# Editing a helical minibinder against MazF

A proline in a surface loop sat at the centre of this site on the Actinoplanes mRNA interferase MazF, with a tyrosine, a phenylalanine and several valines and leucines around it. The starting design, a 91-residue minibinder, met the site with its second and third helices. All structures and binding outcomes here were computed, and none was measured.

Target sequence: MVRRGQVWTWVRGDDRYQVLVISNDEYNAEPGVAVWALVLVRGLAQSNPLGVHLCSDDPFAGASVSIPGLVQILDRTALTENHGYLAPGTMRSVEDALREFMDLV

Starting binder sequence: MSEKEKEFEEAMEELKRLMQDFIDSDDPDEKLQKKLDEIDKLKIDILNNYGDVLSAMGEADSLFLLRLQKAIISASSFEELKEKFRKVLEQ

Co-folded model of the target and the binder:
């Protein structure tokens, strides 16, 4: 079951990405509704505002969650491997960055 | 300039070219959506392949990608999106 806070492998044609699910569990369970996720990337410095750095307690430590890397995944069979949850502290950092990016309170 | 930096600059120029083509198109919504999908895919590929270059070359390209994504999620119509793309390209 795809759940908010999980990192999944996402297959898009010949490409493979790792993505953090950010849509809530009700939306993720609804057939025909897109899963919203942020692509994980490599090489970003920790100070770079594009991303939130993943630490040793996270899947894919050393990668970053890319804030502008939003994808909408209609075909959930393209989510092929669950790598588990981000650590709660890392997920809070992602939520804070998204709140700022989207101008939410 | 390294080979990877040249590839990044070419990818960013292609992204801007695709955005301008979207702005200039009189296509029906279905074709505009396909063009937007292509823009979005290139944005994701730049993020996925060039994180190190983005960190090394300063904040301007990073801010461009953030503004592009904000335009995509905030526009209520393709006509509004074209206007937002014009503003992103002018920065």
């Amino acid at each position: 079951m795809v759940r908010r806070g999980q990192v999944w492998t996402w297959v898009r044609g010949d490409d493979r990405y790792q993505v953090l699910v950010i849509s809530n569990d009700e939306y993720n369970a609804e057939p025909g509704v897109a899963v919203w996720a942020l692509v994980l990337v490599r090489g970003l410095a920790q100070s770079n505002p594009l991303g939130v750095h993943l630490c040793s307690d996270d899947p894919f430590a050393g990668a970053s969650v890319s804030i502008p890397g939003l994808v909408q995944i209609l075909d959930r069979t393209a989510l092929t491997e669950n790598h588990g949850y981000l650590a709660p502290g890392t997920m809070r950092s992602v939520e804070d960055a998204l709140r700022e990016f989207m101008d939410l309170v | 300039m390294s080979e990877k930096e040249k590839e990044f600059e070419e990818a960013m120029e292609e992204l801007k070219r695709l955005m301008q083509d979207f702005i200039d198109s009189d296509d029906p919504d279905e074709k505009l959506q396909k063009k937007l999908d292509e823009i979005d895919k290139l944005k994701i590929d730049i993020l996925n392949n060039y994180g190190d270059v983005l960190s090394a070359m300063g904040e301007a390209d990073s801010l461009f990608l953030l503004r592009l994504q904000k335009a995509i999620i905030s526009a209520s119509s393709f006509e509004e999106l074209k206007e937002k793309f014009r503003k992103v390209l002018e920065q």

That proline, target Pro68, touched binder Lys43, Leu47, Leu66 and Gln69. Every edit was made in the binder, and each variant was built on and compared with the baseline, the best design up to that point.

## Asp37 to Leu, Lys41 to Arg and Leu66 to Arg

These edits, placed in the starting design, shifted predicted binding unfavorably. Binder Leu66 had rested against target Ile67, Pro68 and Phe101, and arginine traded those contacts for a salt bridge to target Glu100. Binder Arg41 kept the bridge to target Asp15, while Leu37 made no lasting contact. Lost nonpolar packing was a plausible cause, though no edit was isolated.

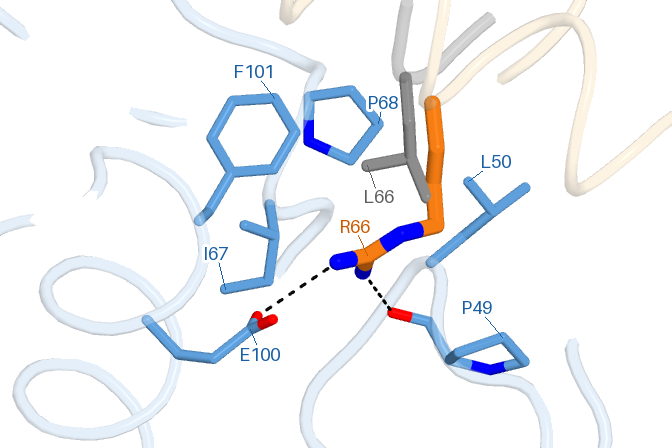
Leu66 to Arg, with the old side chain gray, the new one orange, and target residues including Pro68, Glu100 and Phe101 blue. Here and below, any dashes link polar atoms that lie close in one sampled model; the discussion ignores those that don't recur across predictions.

## Asp40 to Trp, Ile44 to Phe and Asn48 to Phe

Against the baseline, this trio was predicted to make a far poorer binder. No reliable binding arrangement emerged. Binder Asp40 had only grazed target Leu70, but Ile44 had nestled among target Tyr17, Val39, Gly69 and Val71, with binder Asn48 against the same tyrosine. Three aromatic side chains on successive helical turns may have overcrowded this face.

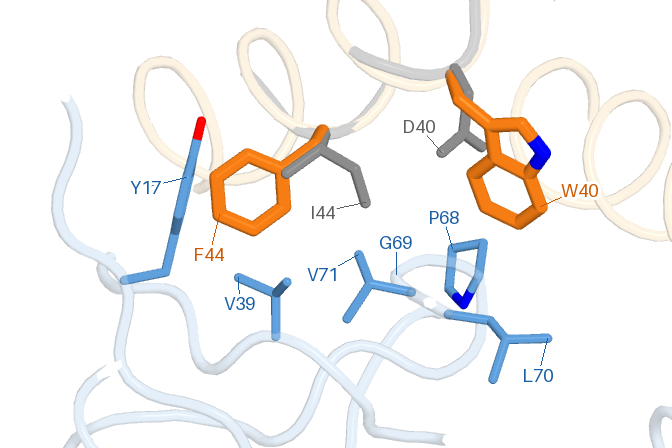
Ile44 to Phe and Asp40 to Trp, overlaid on the earlier pose near target Tyr17, Val39, Leu70 and Val71.

## Gly51 to Ala

Once Gly51 became Ala, the modelled interaction was strengthened. Glycine had only brushed target Arg42, Gly43 and Leu44, whereas alanine packed against target Val41 and Leu44. Its methyl group probably filled a small gap, and alanine also favors a helix more than glycine does. Nearby, binder Ser55 gained packing with target Ala45 and lost a hydrogen bond to target Asn48. This variant became the baseline.

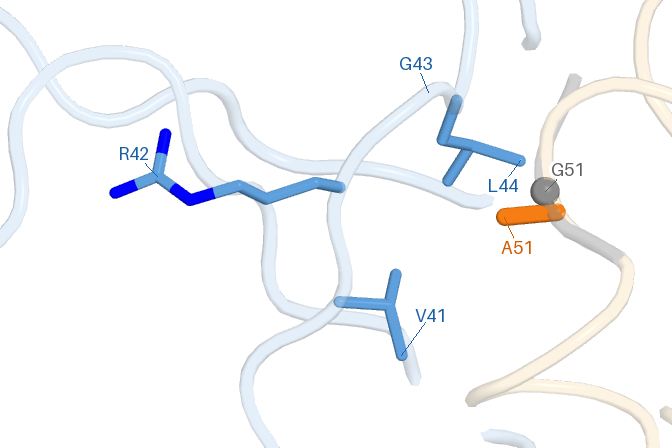
Gly51 to Ala beside target Val41, Arg42, Gly43 and Leu44.

## Asn48 to Glu, Asp52 to Pro and Met57 to Lys

Together, these edits moved computed binding in an unfavorable direction. Binder Glu48 still lay against target Tyr17, binder Pro52 still met target Gly43, and position 57 stayed out of steady contact. The contacts did not explain the loss.

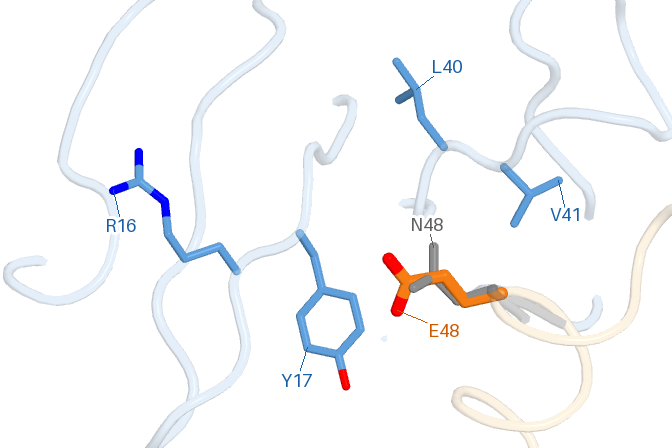
Asn48 to Glu near target Arg16, Tyr17, Leu40 and Val41.

## Gln69 to Phe

Gln69 to Phe was predicted to leave a poorer binder than the baseline. The ring touched the same target residues as glutamine: Ile67, Pro68 and Leu70. However, binder Leu65 lost its contact with target Pro68, and binder Leu66 lost target Ile67, suggesting that the ring displaced its neighbors. The baseline's salt bridge from binder Asp40 to target Arg12 also disappeared.

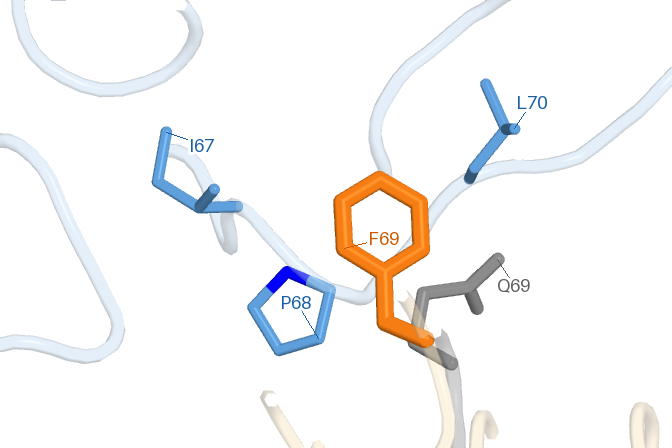
Gln69 to Phe beside target Ile67, Pro68 and Leu70.

## Ala51 to Ile

With Ala51 changed to Ile, the predicted interaction was severely undermined. The binder could no longer be placed with confidence. The space beside target Val41 and Leu44 apparently held a methyl group but not a larger, branched side chain.

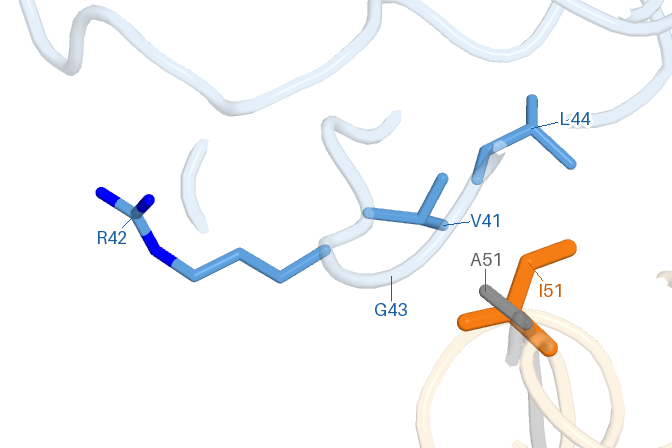
Ala51 to Ile near target Val41 and Leu44.

## Asp37 to Asn, Ile44 to Val and Leu65 to Val

Placed in the baseline, these edits shifted predicted binding sharply for the worse. Binder Val44, one carbon smaller than isoleucine, only skimmed target Tyr17, Val39 and Val71. Binder Val65 still reached target Pro68, and position 37 lost only a faint touch on target Arg12. Loosened packing at position 44 was the likeliest cause, though valine was not tested there alone.

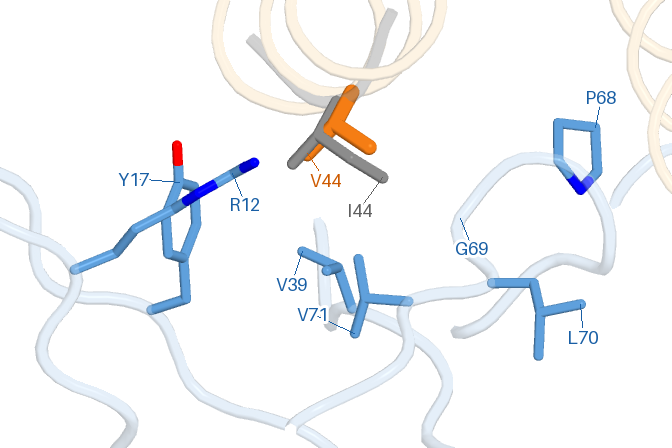
Ile44 to Val among target Tyr17, Val39, Gly69 and Val71.

## Asp40 to Ser, Leu47 to Ile and Leu65 to Ala

This combination was expected to bind far less well than the baseline, and its placement was uncertain. It removed the charge that paired with target Arg12 and altered two binder leucines lying against target Pro68. Reshaping one and shortening the other may have uncovered the proline ring.

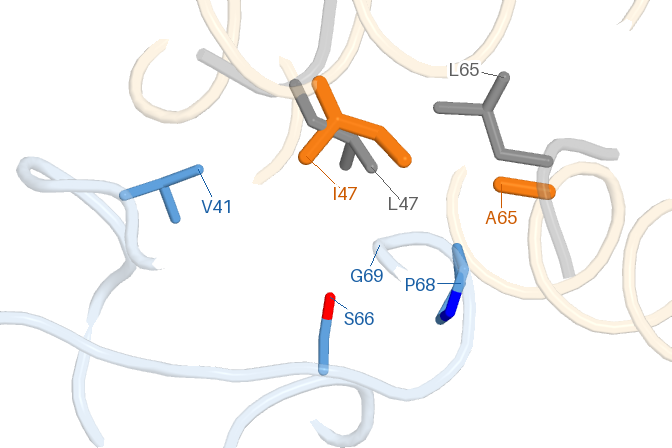
Leu47 to Ile and Leu65 to Ala near target Val41, Ser66, Pro68 and Gly69.

## Leu47 to Phe

Once Leu47 became Phe, the computed interaction weakened. The ring kept contact with target Pro68 and added target Val41, Ser66 and Gly69. Meanwhile, binder Ile44 lost target Val39, and binder Asp40 lost its bridge to target Arg12. Touching more residues seemed to come at the cost of the surrounding fit.

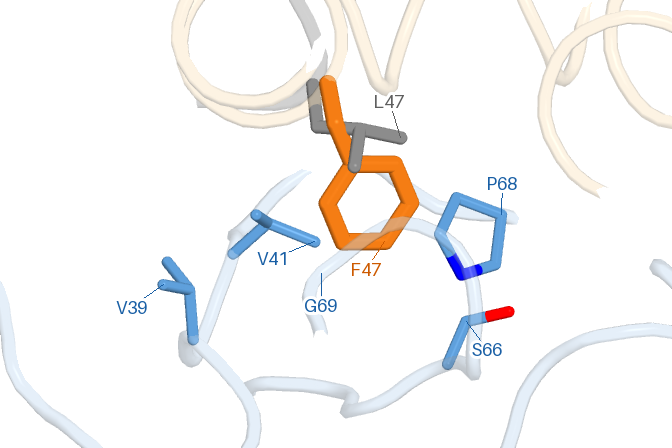
Leu47 to Phe beside target Val39, Val41, Ser66, Pro68 and Gly69.

## Leu47 to Asp, Asp52 to Asn and Leu66 to Ala

These edits caused a large unfavorable shift in predicted binding and left no dependable model of the complex. Both binder leucines had covered target Pro68, and Leu66 had also reached target Leu50, Ile67 and Phe101. A carboxylate and a short alanine were presumably poor partners for that nonpolar surface, although the edit at position 52 could also have contributed.

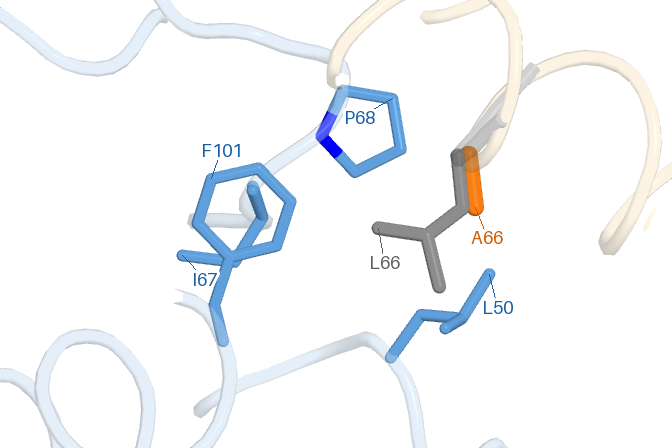
Leu66 to Ala, overlaid on the earlier pose near target Leu50, Ile67, Pro68 and Phe101.

## Asp52 to Pro

On its own, Asp52 to Pro was predicted to give a poorer binder. Contact with target Gly43 remained, and binder Leu54 and Gln69 even gained packing, so the contacts offered no explanation. Proline lacks both aspartate's charge and the backbone hydrogen that helps hold a helix together, and either could have mattered.

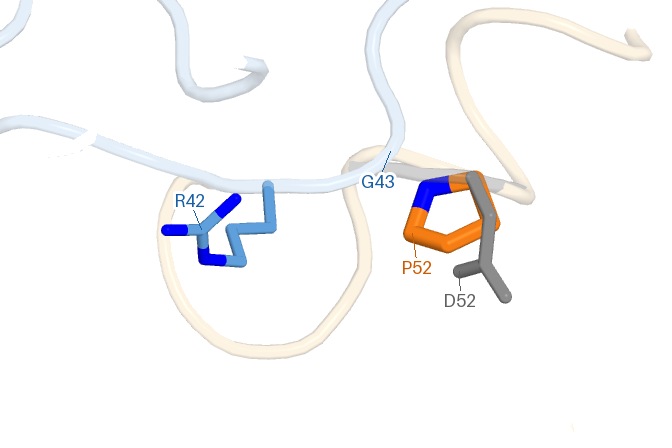
Asp52 to Pro beside target Arg42 and Gly43.

## Ala51 to Lys

After Ala51 was changed to Lys, the modelled interaction was greatly weakened, with no trustworthy placement on the target. Long, charged lysine probably could not fit where alanine had met target Val41 and Leu44. As with isoleucine, the result pointed to a tight size limit.

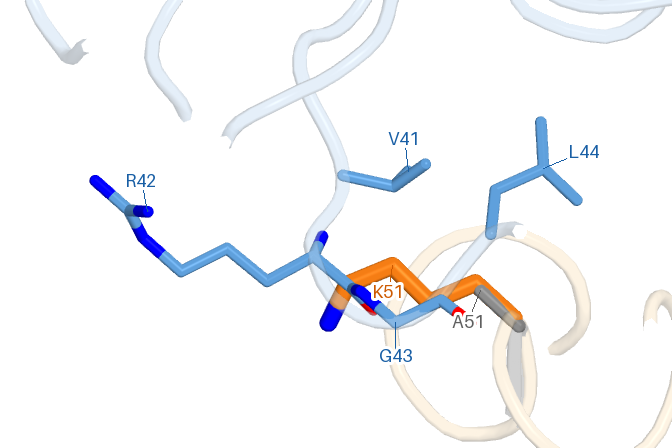
Ala51 to Lys, overlaid on the earlier pose near target Val41 and Leu44.

## Lys43 to Arg, Asp45 to Ser and Asp52 to Thr

Introduced together, these edits lowered predicted binding steeply. In the baseline, binder Lys43 had hydrogen-bonded to the backbone of target Pro68, and binder Asp45 to target Tyr17, while binder Asp52 lay against target Gly43. Hydrogen bonds depend on reach and angle, so even similar polar residues may not substitute. The variant's pose was too uncertain to show which contacts suffered.

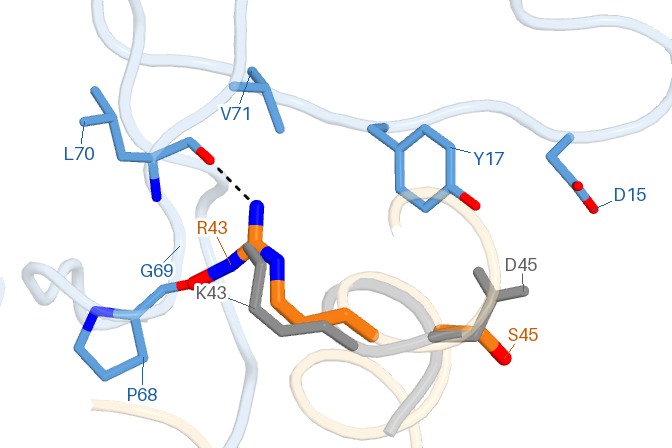
Lys43 to Arg and Asp45 to Ser near target Asp15, Tyr17 and Pro68.

## Lys31 to Glu

Against the baseline, Lys31 to Glu was predicted to leave binding about the same. Neither side chain made a stable contact with the target, which probably explained why reversing the charge mattered so little. A few contacts shifted elsewhere, and the edit was not kept.

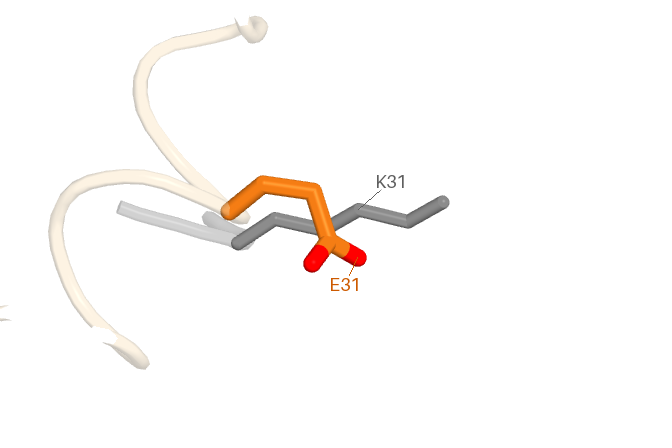
Lys31 to Glu, with no target residue near enough to be drawn.

## Asn48 to His, Ser62 to Asn and Leu66 to Met

Once these edits were made, the predicted interaction was greatly strengthened. Binder His48 kept target Tyr17 and also reached target Val39. Binder Asn62 stayed against target Leu50, while flexible, nonpolar Met66 held target Leu50, Pro68 and Phe101 but gave up Ile67.

Elsewhere, binder Leu54 met target Leu50, and target Phe101 gained packing from binder Gln69 and a hydrogen bond to its backbone from binder Lys70. Some contacts were lost, including the bridge from binder Asp40 to target Arg12. The helices may have settled into a better fit, but no single edit could be credited. All three joined Ala51 in the new baseline.

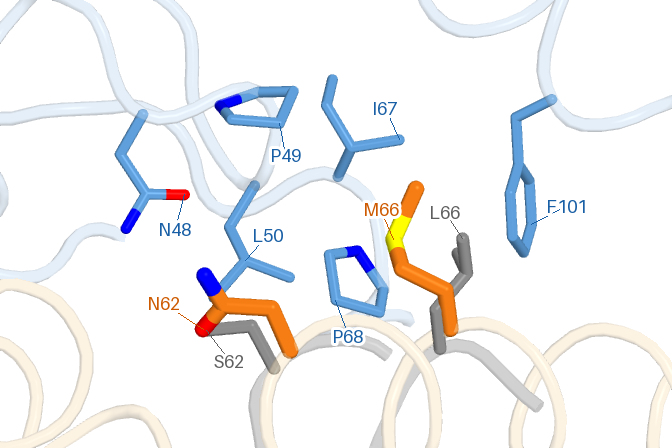
Leu66 to Met and Ser62 to Asn near target Asn48, Leu50, Pro68 and Phe101.

## Ile44 to Phe

Ile44 to Phe, placed in the new baseline, shifted computed binding strongly for the worse. The ring kept target Tyr17, Val39 and Val71 and reached target Trp10, but lost target Gly69. Binder His48 also came away from target Val39. The pocket appeared to suit isoleucine's shape better than a broad, flat ring.

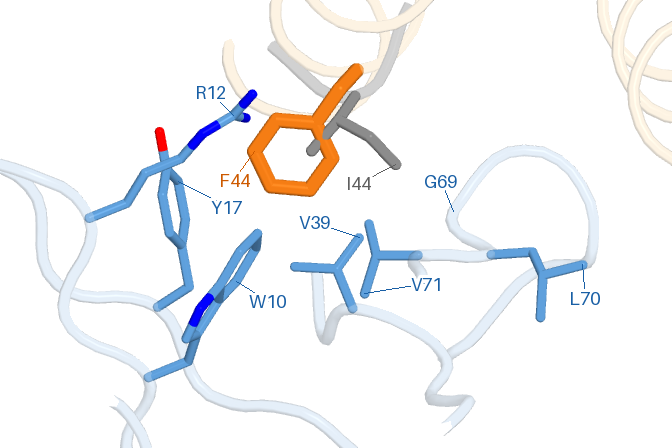
Ile44 to Phe among target Trp10, Tyr17, Val39 and Val71.

## Ile44 to Glu

Ile44 to Glu was predicted to make a much poorer binder, with no convincing bound arrangement. Burying a carboxylate among target Tyr17, Val39 and Val71 would strip it of water with little compensation, a likely reason for the loss.

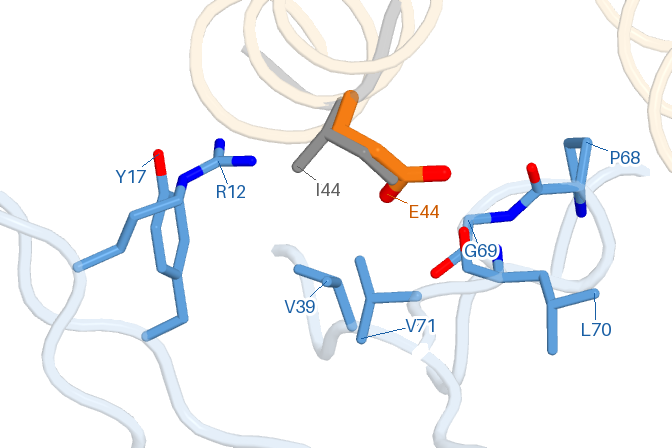
Ile44 to Glu, overlaid on the earlier pose near target Tyr17, Val39 and Val71.

## Asp52 to Asn

Once Asp52 became Asn, the modelled interaction was badly undermined. Asparagine still touched target Gly43, so the local contact did not explain the drop. Despite some gains elsewhere, binder His48 lost target Val39, binder Leu54 lost target Leu50, and binder Lys70 lost its hydrogen bond to target Phe101. Every replacement tried at position 52 removed a negative charge, hinting that the charge mattered, although no salt bridge was seen there.

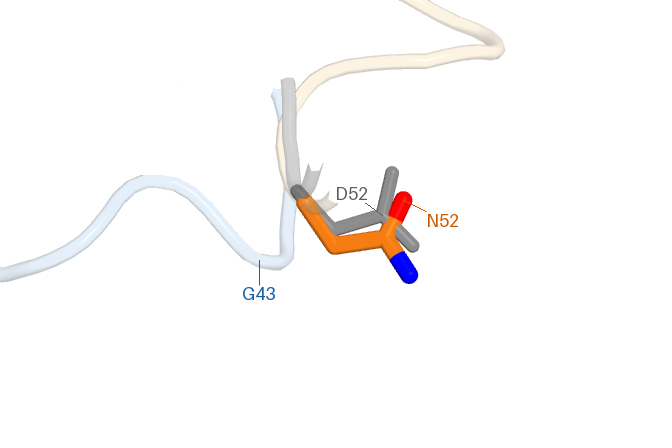
Asp52 to Asn beside target Gly43.

## Lys43 to Ala

Lys43 to Ala produced a large unfavorable shift in predicted binding. Alanine could not supply the hydrogen bond to the backbone of target Pro68. Binder Gln69 formed one instead, but binder Ile44 lost its packing with target Tyr17 and Val39. The lysine may therefore have helped seat the second helix.

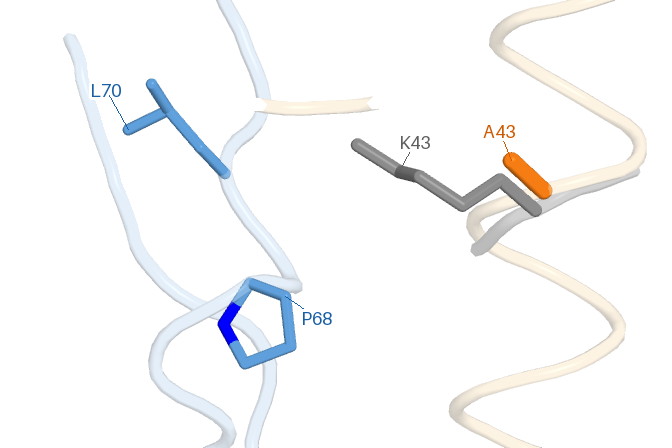
Lys43 to Ala near target Pro68 and Leu70.

## The final design

The best design carried Gly51 to Ala, Asn48 to His, Ser62 to Asn and Leu66 to Met. It was predicted to bind far better than the start, and its interface was modelled with confidence.

Final binder sequence: MSEKEKEFEEAMEELKRLMQDFIDSDDPDEKLQKKLDEIDKLKIDILHNYADVLSAMGEADNLFLMRLQKAIISASSFEELKEKFRKVLEQ

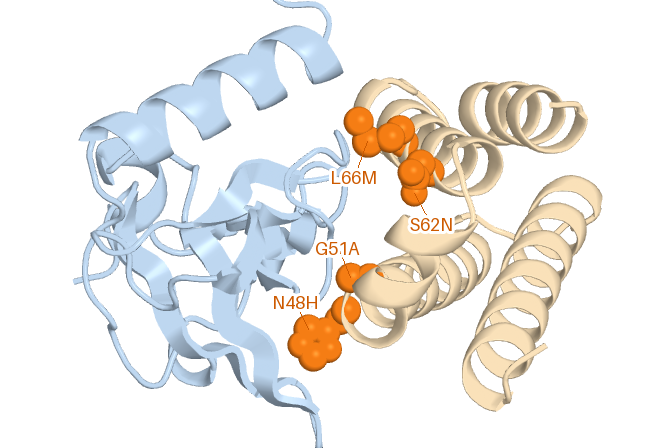
The whole final complex, with the target pale blue, the binder pale orange and the side chains that differ from the start as orange spheres.

## What this target wanted from a binder

The predictions favored closely sized nonpolar side chains along the binder's second helix: isoleucine at 44 against target Tyr17, Val39 and Val71, leucine at 47 on target Pro68, and alanine at 51 beside target Val41 and Leu44. They also favored binder His48, Asn62 and Met66 as a set, with the methionine spanning target Leu50, Pro68 and Phe101.

Among polar binder residues, they preferred Lys43 for its bond to the target backbone, Asp52 beside target Gly43, and glutamine over phenylalanine at 69. The final model also retained links from binder Lys41, Asp45 and Lys70 to target Asp15, Tyr17 and Asp103, respectively, though none was tested alone.

The predictions argued against aromatic bulk at binder positions 44, 47 and 69, large side chains at 51, charge in the nonpolar patches, and replacing Asp52 or shortening Lys43.